# Substitutions in a minibinder against HesB

The starting design was a 94-residue minibinder modelled against HesB, an Fe-S cluster assembly protein from Paenibacillaceae.

Target sequence: MDFKMISKNAQYAAEDVLKSHIETAYRAAVGDDACEVSIASAIFDKDGVSFKAIALIFDQGGTIDFTGLIDFDLNVMLLLPEG

Starting binder sequence: KKKKKEYKKDGFRVIIVQNEDEESERIRDVRIILKIIKAFLEVEDEEDEKKKIKKFKKALKKIKKEFGLKDESPPGVKVLIELLKELEKAAKKN

Predicted complex (target, then binder):
């Protein structure tokens, strides 16, 4: 039994739903639904998921890079640039 | 209903968005998948392969019972069902 491969497959299966959860949290945090969030990277550990993400802003055509944490109760901490 | 907290640190806006009490199917799938990954990470430190399998199997059974998992569950949960089938098969050979 290859636990590392099984864990990695579970992480791949989580990717789309994690993206949606982070996107929902980002939209709520900034009060702007006209954006799309993609995950640049994610690290899973026993405290939760550390991630780097990119928000594509539809009206401006720009992007915002940000990081954050998701705990296992699905609370999201976002570290957004000031400005 | 939805709560958020905001403060500043080291040039960042730190915003904590708390999970809503209502569970959609999306939120449920995320919780299941994350609990599977947490269970794997919690047993990864165990050097004894037999103890590792036993602990992981026990954790997956708790998750299966907690969420009432079925074979026709959404794709994100399908990985859990496959893992449970393989672990139950391996455990019965002990």
């Amino acid at each position: 039994m290859d636990f590392k491969m099984i864990s990695k497959n579970a992480q791949y299966a989580a990717e789309d739903v994690l993206k949606s959860h982070i996107e929902t949290a980002y939209r709520a945090a900034v009060g702007d639904d006209a954006c799309e969030v993609s995950i640049a990277s994610a690290i899973f550990d026993k405290d939760g998921v550390s991630f780097k993400a990119i928000a594509l802003i539809f009206d401006q055509g720009g992007t915002i890079d940000f990081t954050g944490l998701i705990d296992f109760d699905l609370n999201v901490m976002l570290l957004l640039p000031e400005g | 209903k939805k709560k958020k907290k905001e403060y500043k640190k080291d040039g960042f806006r730190v915003i904590i968005v708390q999970n809503e009490d209502e569970e959609s199917e999306r939120i449920r799938d995320v919780r299941i998948i994350l609990k599977i990954i947490k269970a794997f990470l919690e047993v990864e430190d165990e050097e004894d392969e037999k103890k590792k399998i036993k602990k992981f199997k026990k954790a997956l059974k708790k998750i299966k019972k907690e969420f009432g998992l079925k074979d026709e569950s959404p794709p994100g949960v399908k990985v859990l069902i496959e893992l449970l089938k393989e672990l139950e098969k391996a455990a019965k050979k002990n």

All structures and outcomes here come from computer prediction and may differ from what an experiment would find.

The binder's second strand paired with the target's edge strand, forming backbone hydrogen bonds from binder Arg13, Ile15 and Val17 to target Leu80, Leu78 and Val76. Its first helix lay across a hydrophobic patch that included target Val17, Leu18, Phe44, Phe72 and Leu74, while its other helices reached target Phe3 and Ile6. Each step altered the template, meaning the best design up to that point.

## 1. Lys38Gln + Glu86Met

With Lys38Gln + Glu86Met swapped in, predicted binding ended up much like the template's. Gln38 rested on target Phe72 as the lysine had, and Met86 packed against target Ile6, whereas the glutamate had only grazed target Met1. Binder Asp45 also formed a salt bridge with target Lys46, but the added contacts brought no net benefit and the pair was set aside.

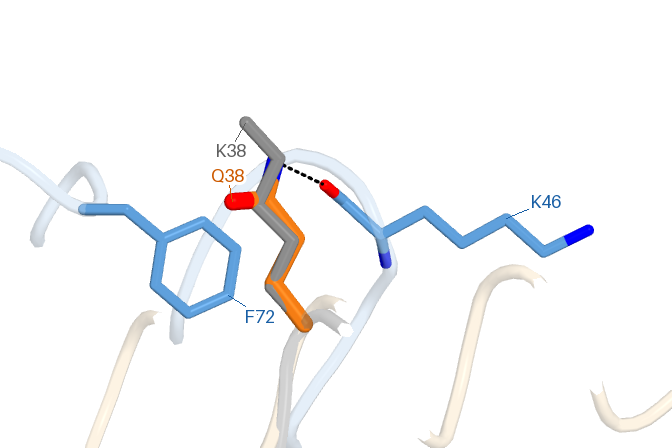
Lys38Gln, with the old side chain in gray, the new one in orange, and target Lys46 and Phe72 in blue. The close-ups each come from a single predicted structure, whose polar contacts are dashed; the description keeps to bonds found in a majority of the models.

## 2. Glu86Gln

The Glu86Gln variant showed essentially unchanged binding in the model. Removing the charge traded a faint contact with target Met1 for an equally faint one with target Asn9, suggesting a peripheral position. Glu86 stayed.

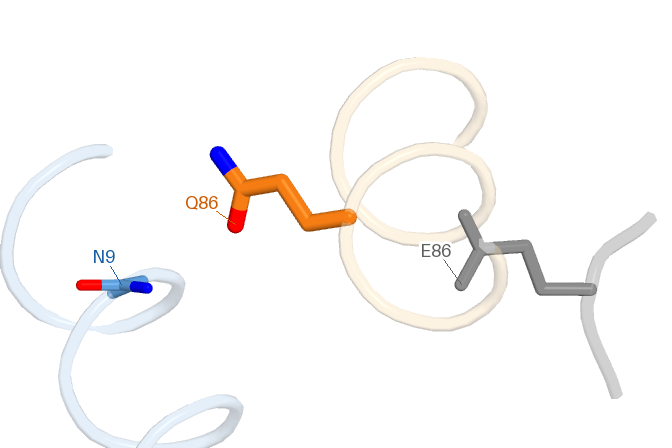
Glu86Gln near target Asn9, with the old binder laid onto the new pose.

## 3. Lys52Tyr

Against the template, Lys52Tyr was predicted to leave the binder about as good. The tyrosine took over the lysine's contact with target Phe3, but neighbouring binder Ile53 lost its own, so the aromatic ring may simply have redistributed the packing. It was not kept.

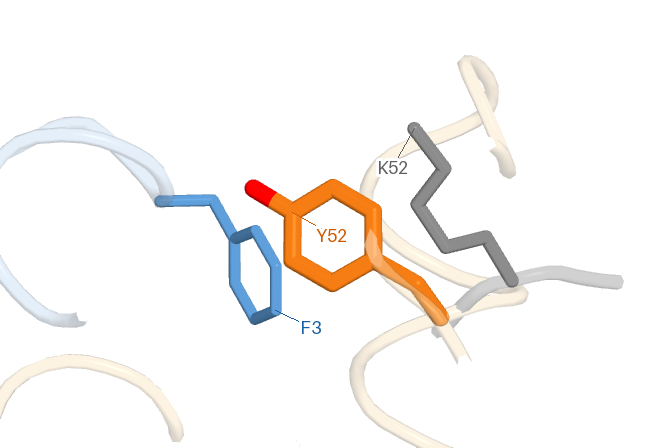
Lys52Tyr beside target Phe3.

## 4. Ser73Lys

Following Ser73Lys, computed binding was practically unaltered. Neither side chain made lasting contact with the target from this loop, which probably explains why the extra charge mattered little. Ser73 remained.

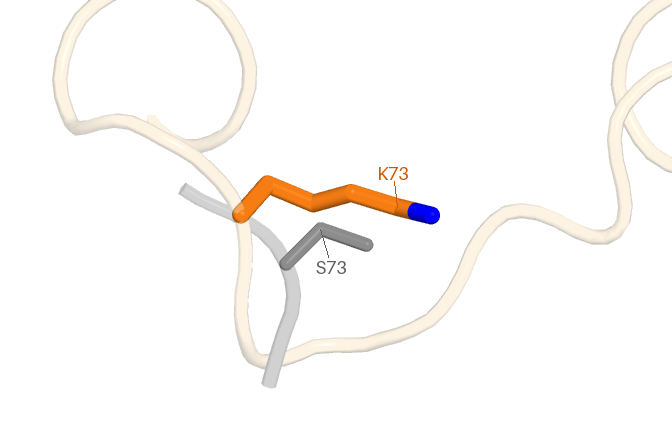
Ser73Lys, with the old binder laid onto the new pose and no target residue near enough to draw.

## 5. Arg26Lys

Arg26Lys was expected to leave binding roughly as it was. The lysine, in the first helix, hydrogen-bonded to target Ser20, which the arginine had only brushed. Such bonds often gain little when they compete with water, and the template kept its arginine.

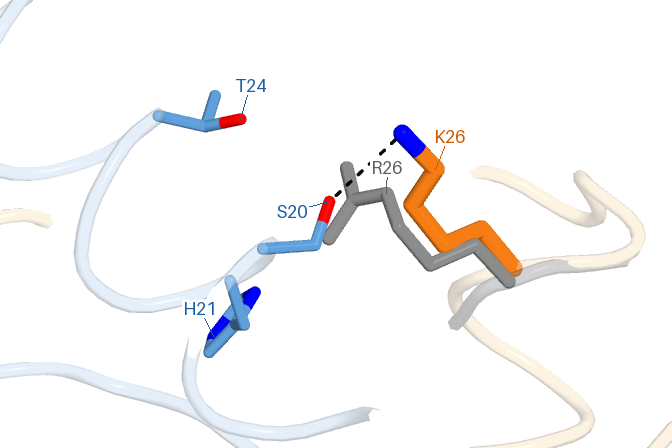
Arg26Lys with target Ser20, His21 and Thr24.

## 6. Phe40Val

The Phe40Val substitution was about neutral for predicted affinity. In the first helix, Phe40 had lain against target Phe3 and Ser7, while the smaller valine reached only Phe3. Binder Ile53 and Leu87 also lost touch with that residue. The ring seemed dispensable, but the template did not change.

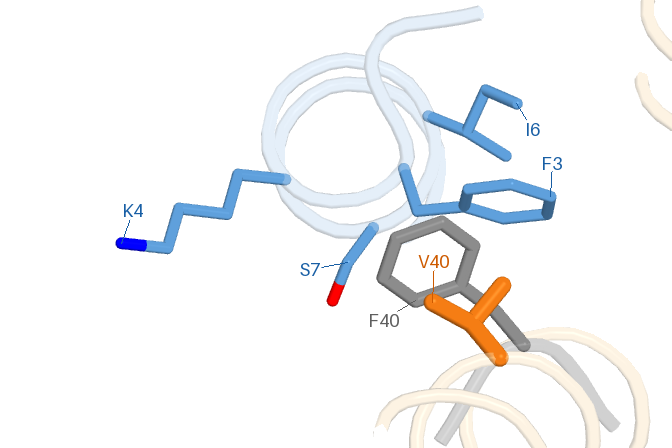
Phe40Val with target Phe3, Lys4, Ile6 and Ser7.

## 7. Phe40Gln

With Phe40Gln swapped in, the binder ended up stronger in the prediction. The glutamine gave up the ring's packing and only skimmed target Lys4 and Met5. Further along the helix, binder Asp29 and Ile33 gained contact with target Val17, and binder Val30 with target His21, although binder Leu34 and Ile37 lost some packing.

Since valine had not helped, removing the ring seemed insufficient on its own. A flexible, polar side chain may have let the helix settle differently against the target. This variant became the template.

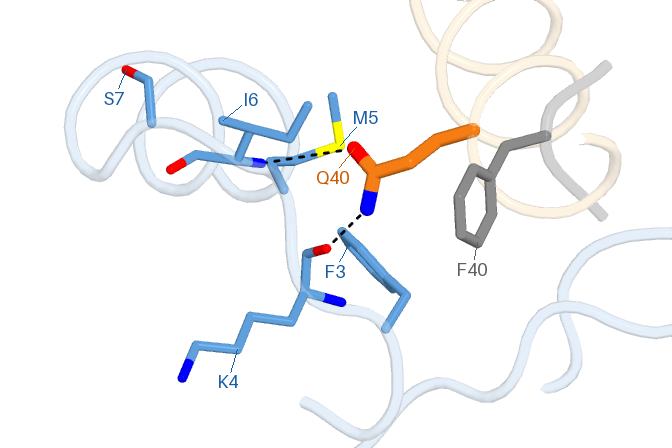
Phe40Gln beside the target segment from Phe3 to Ser7.

## 8. Phe56Arg

The Phe56Arg variant showed reduced binding in the model and was dropped. In this template, Phe56 of the second helix had no stable target contact, and the arginine made none either. However, binder Ile37 lost target Phe3 and binder Val79 lost target Ala10. A charge in place of a hydrophobic ring may have disturbed the packing that positioned the binder's helices.

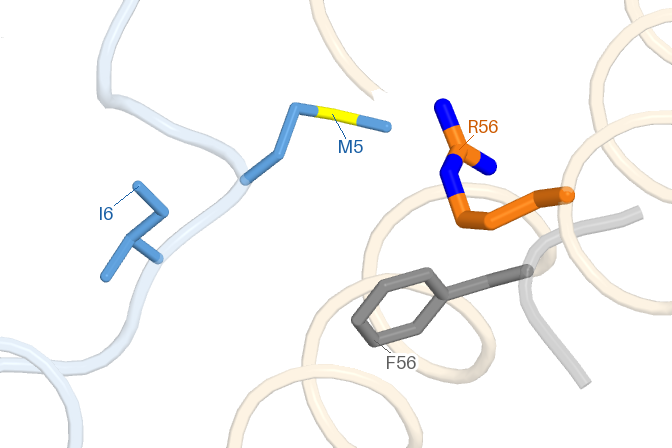
Phe56Arg with target Met5 and Ile6.

## 9. Lys2Leu + Asp29Trp

Against the template, Lys2Leu + Asp29Trp was predicted to make a poorer binder. Leu2, like the lysine, only grazed target Thr24 and Ala28. Trp29 kept little of the aspartate's contact with target Val17, and binder Ile37 lost target Phe3. The indole may have been too bulky, but neither substitution was tested alone, and both were discarded.

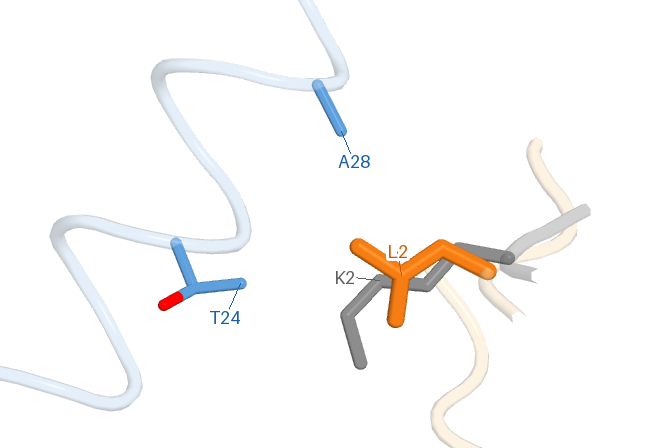
Lys2Leu near target Thr24 and Ala28.

## 10. Ile16Val

Following Ile16Val, modelled binding was about the same. Both residues packed against target Met77, and both are beta-branched and suited to a strand, so the missing carbon apparently mattered little. Ile16 was retained.

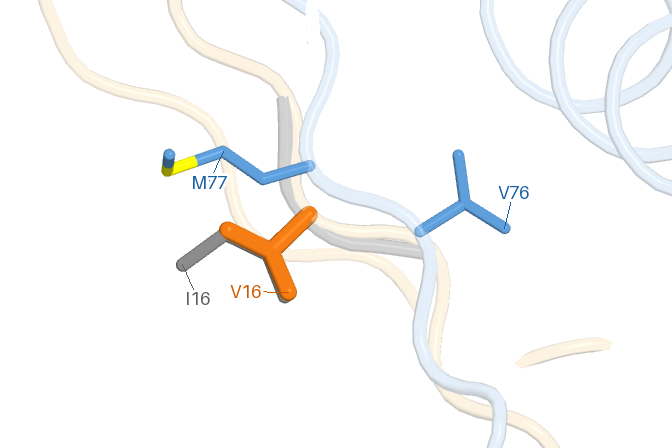
Ile16Val with target Val76 and Met77.

## 11. Phe56Leu

Phe56Leu was expected to leave binding largely as it was. Like the phenylalanine, the leucine had no persistent target contact. Set beside the arginine result, this suggested that the position needed hydrophobic character more than an aromatic ring. The template kept Phe56.

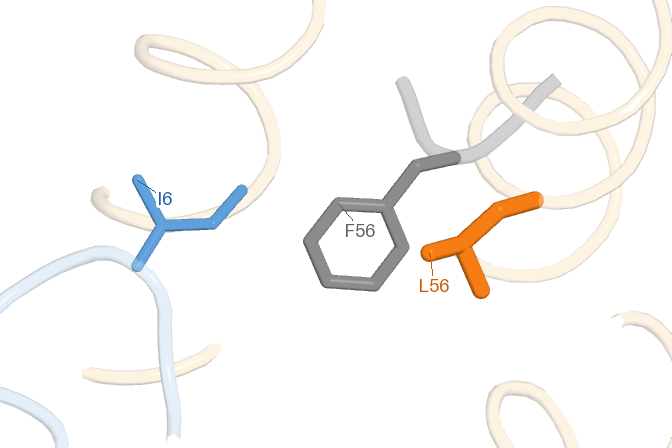
Phe56Leu near target Ile6.

## 12. Leu41Val

The Leu41Val substitution enhanced predicted affinity and was carried forward. Leu41 had rested on target Phe44, and the valine touched both Phe44 and Asp45. Binder Leu34 also gained target Ile70, binder Ile37 gained target Val49, and binder Val79 gained target Ala14. The shorter side chain plausibly let the first helix sit closer to the hydrophobic patch.

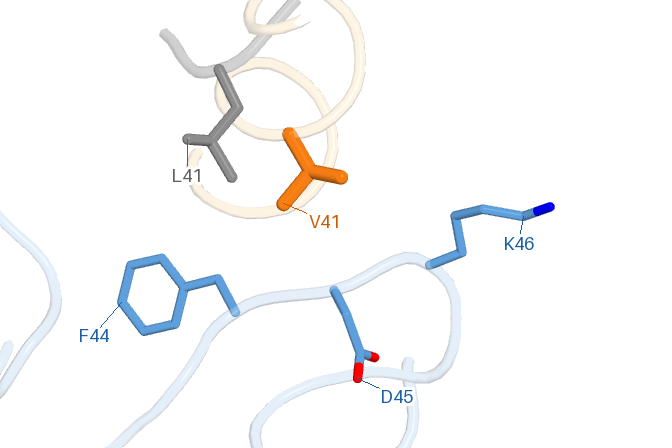
Leu41Val with target Phe44, Asp45 and Lys46.

## 13. Leu34Met + Lys38Arg

With Leu34Met + Lys38Arg swapped in, the binder ended up with stronger predicted binding, and the pair entered the template. Met34 kept the leucine's contacts with target Ile70, Phe72 and Leu74 and also reached target Val49. Arg38 lay on target Phe72 as the lysine had, while binder Ile27 lost target Leu74.

Methionine's flexible chain can fill an irregular hydrophobic pocket, and arginine's flat guanidinium group suits an aromatic neighbour. Either or both could have been responsible.

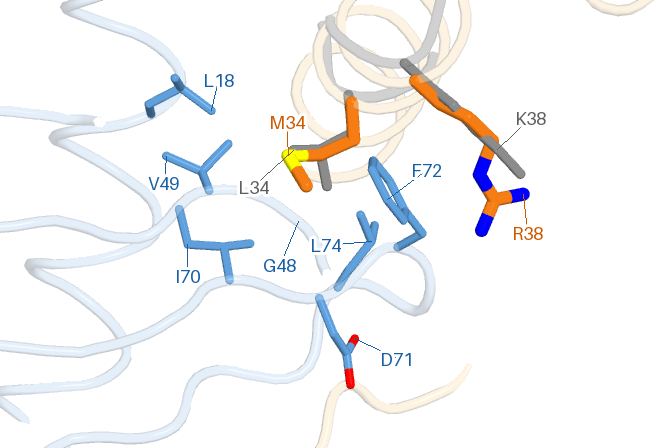
Leu34Met + Lys38Arg among target residues including Val49, Ile70, Phe72 and Leu74.

## 14. Val79Ile

The Val79Ile variant showed reduced computed binding and was not kept. From the third helix, Val79 had nestled against target Ala10, Ala13 and Ala14. The isoleucine held only Ala13, and binder Glu82 lost target Ala10. These small alanines allow close helix packing, so even an extra carbon may have held the surfaces apart.

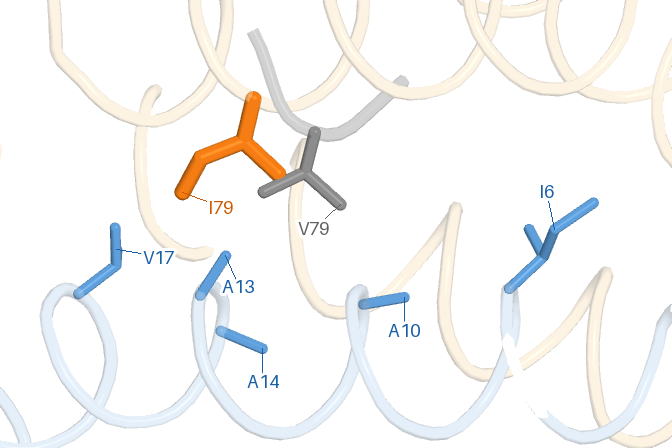
Val79Ile with target Ile6, Ala10, Ala13, Ala14 and Val17.

## 15. Gln18Arg

Against the template, Gln18Arg was predicted to leave binding more or less unchanged. Both side chains made only glancing contact with target Asn75 from the loop after the paired strand, so the charge apparently found no useful partner. Gln18 stayed.

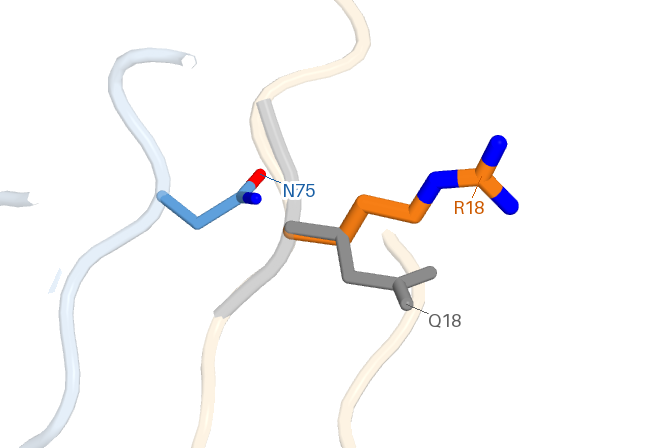
Gln18Arg near target Asn75.

## 16. Ile36Lys

Following Ile36Lys, predicted binding was sharply reduced, and the variant was discarded. Ile36 had packed against target Phe3, but the lysine made no lasting contact and the binder shifted on the target. Binder Ile37, Val41 and Val79 lost target Val49, Phe44 and Ala10, respectively. A charge at this hydrophobic site probably unseated the first helix and its neighbour.

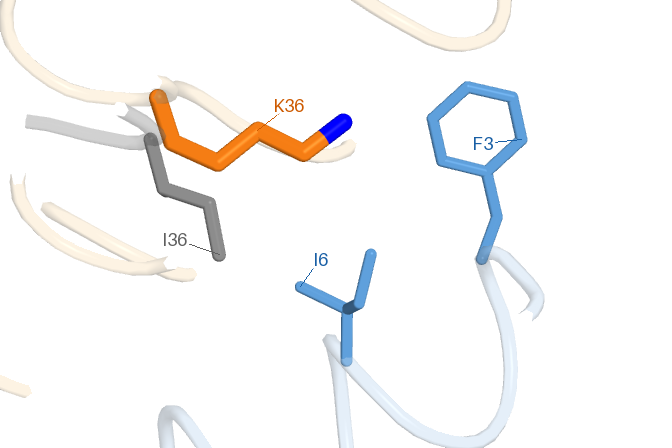
Ile36Lys with target Phe3 and Ile6.

## 17. Lys8Pro + Val41Pro

Lys8Pro + Val41Pro was expected to weaken binding greatly, and the pair was not adopted. Pro8 lost the lysine's slight contact with target Glu82. Pro41 left target Phe44 and Asp45 and only brushed target Met1, while binder Asp29 and Ile37 lost target Val17 and Val49. Proline lacks a backbone amide hydrogen and could have distorted the first strand, the first helix or both.

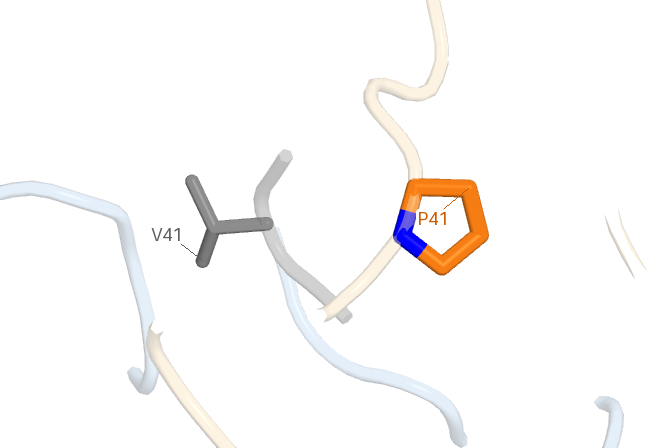
Val41Pro, with the old binder laid onto the new pose and no target residue within drawing range.

## The final design

The best design came from step 13 and carried Leu34Met + Lys38Arg + Phe40Gln + Leu41Val. It was predicted to bind far better than the starting design, with a confidently modelled interface in which Gln40 now rested on target Phe3.

Final binder sequence: KKKKKEYKKDGFRVIIVQNEDEESERIRDVRIIMKIIRAQVEVEDEEDEKKKIKKFKKALKKIKKEFGLKDESPPGVKVLIELLKELEKAAKKN

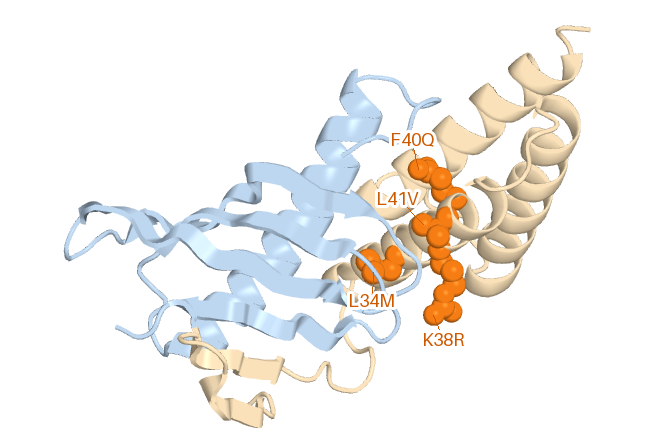
The final complex, with the target in pale blue, the binder in pale orange and the side chains that differ from the start as orange spheres.

## What the target wants

The predictions favored a binder that combined strand pairing with closely fitted helices. Binder residues 13 to 17 paired with target Val76 to Leu80 in both the starting and final designs, with isoleucine or valine at position 16 against target Met77.

In the binder's first helix, the models favored hydrophobic Val30, Ile33 and Ile37 against the target's nonpolar patch, Ile36 against target Phe3, polar glutamine at 40, and compact valine at 41 against target Phe44. Met34 and Arg38 were favored as a pair around target Phe72. In the third helix, small Val79 suited the target's alanine-rich face.

The predictions argued against a positive charge at binder positions 36 or 56, extra bulk at 79, and the combinations Lys2Leu + Asp29Trp and Lys8Pro + Val41Pro. The substitutions tried at binder positions 18, 26, 52, 73 and 86 made little predicted difference.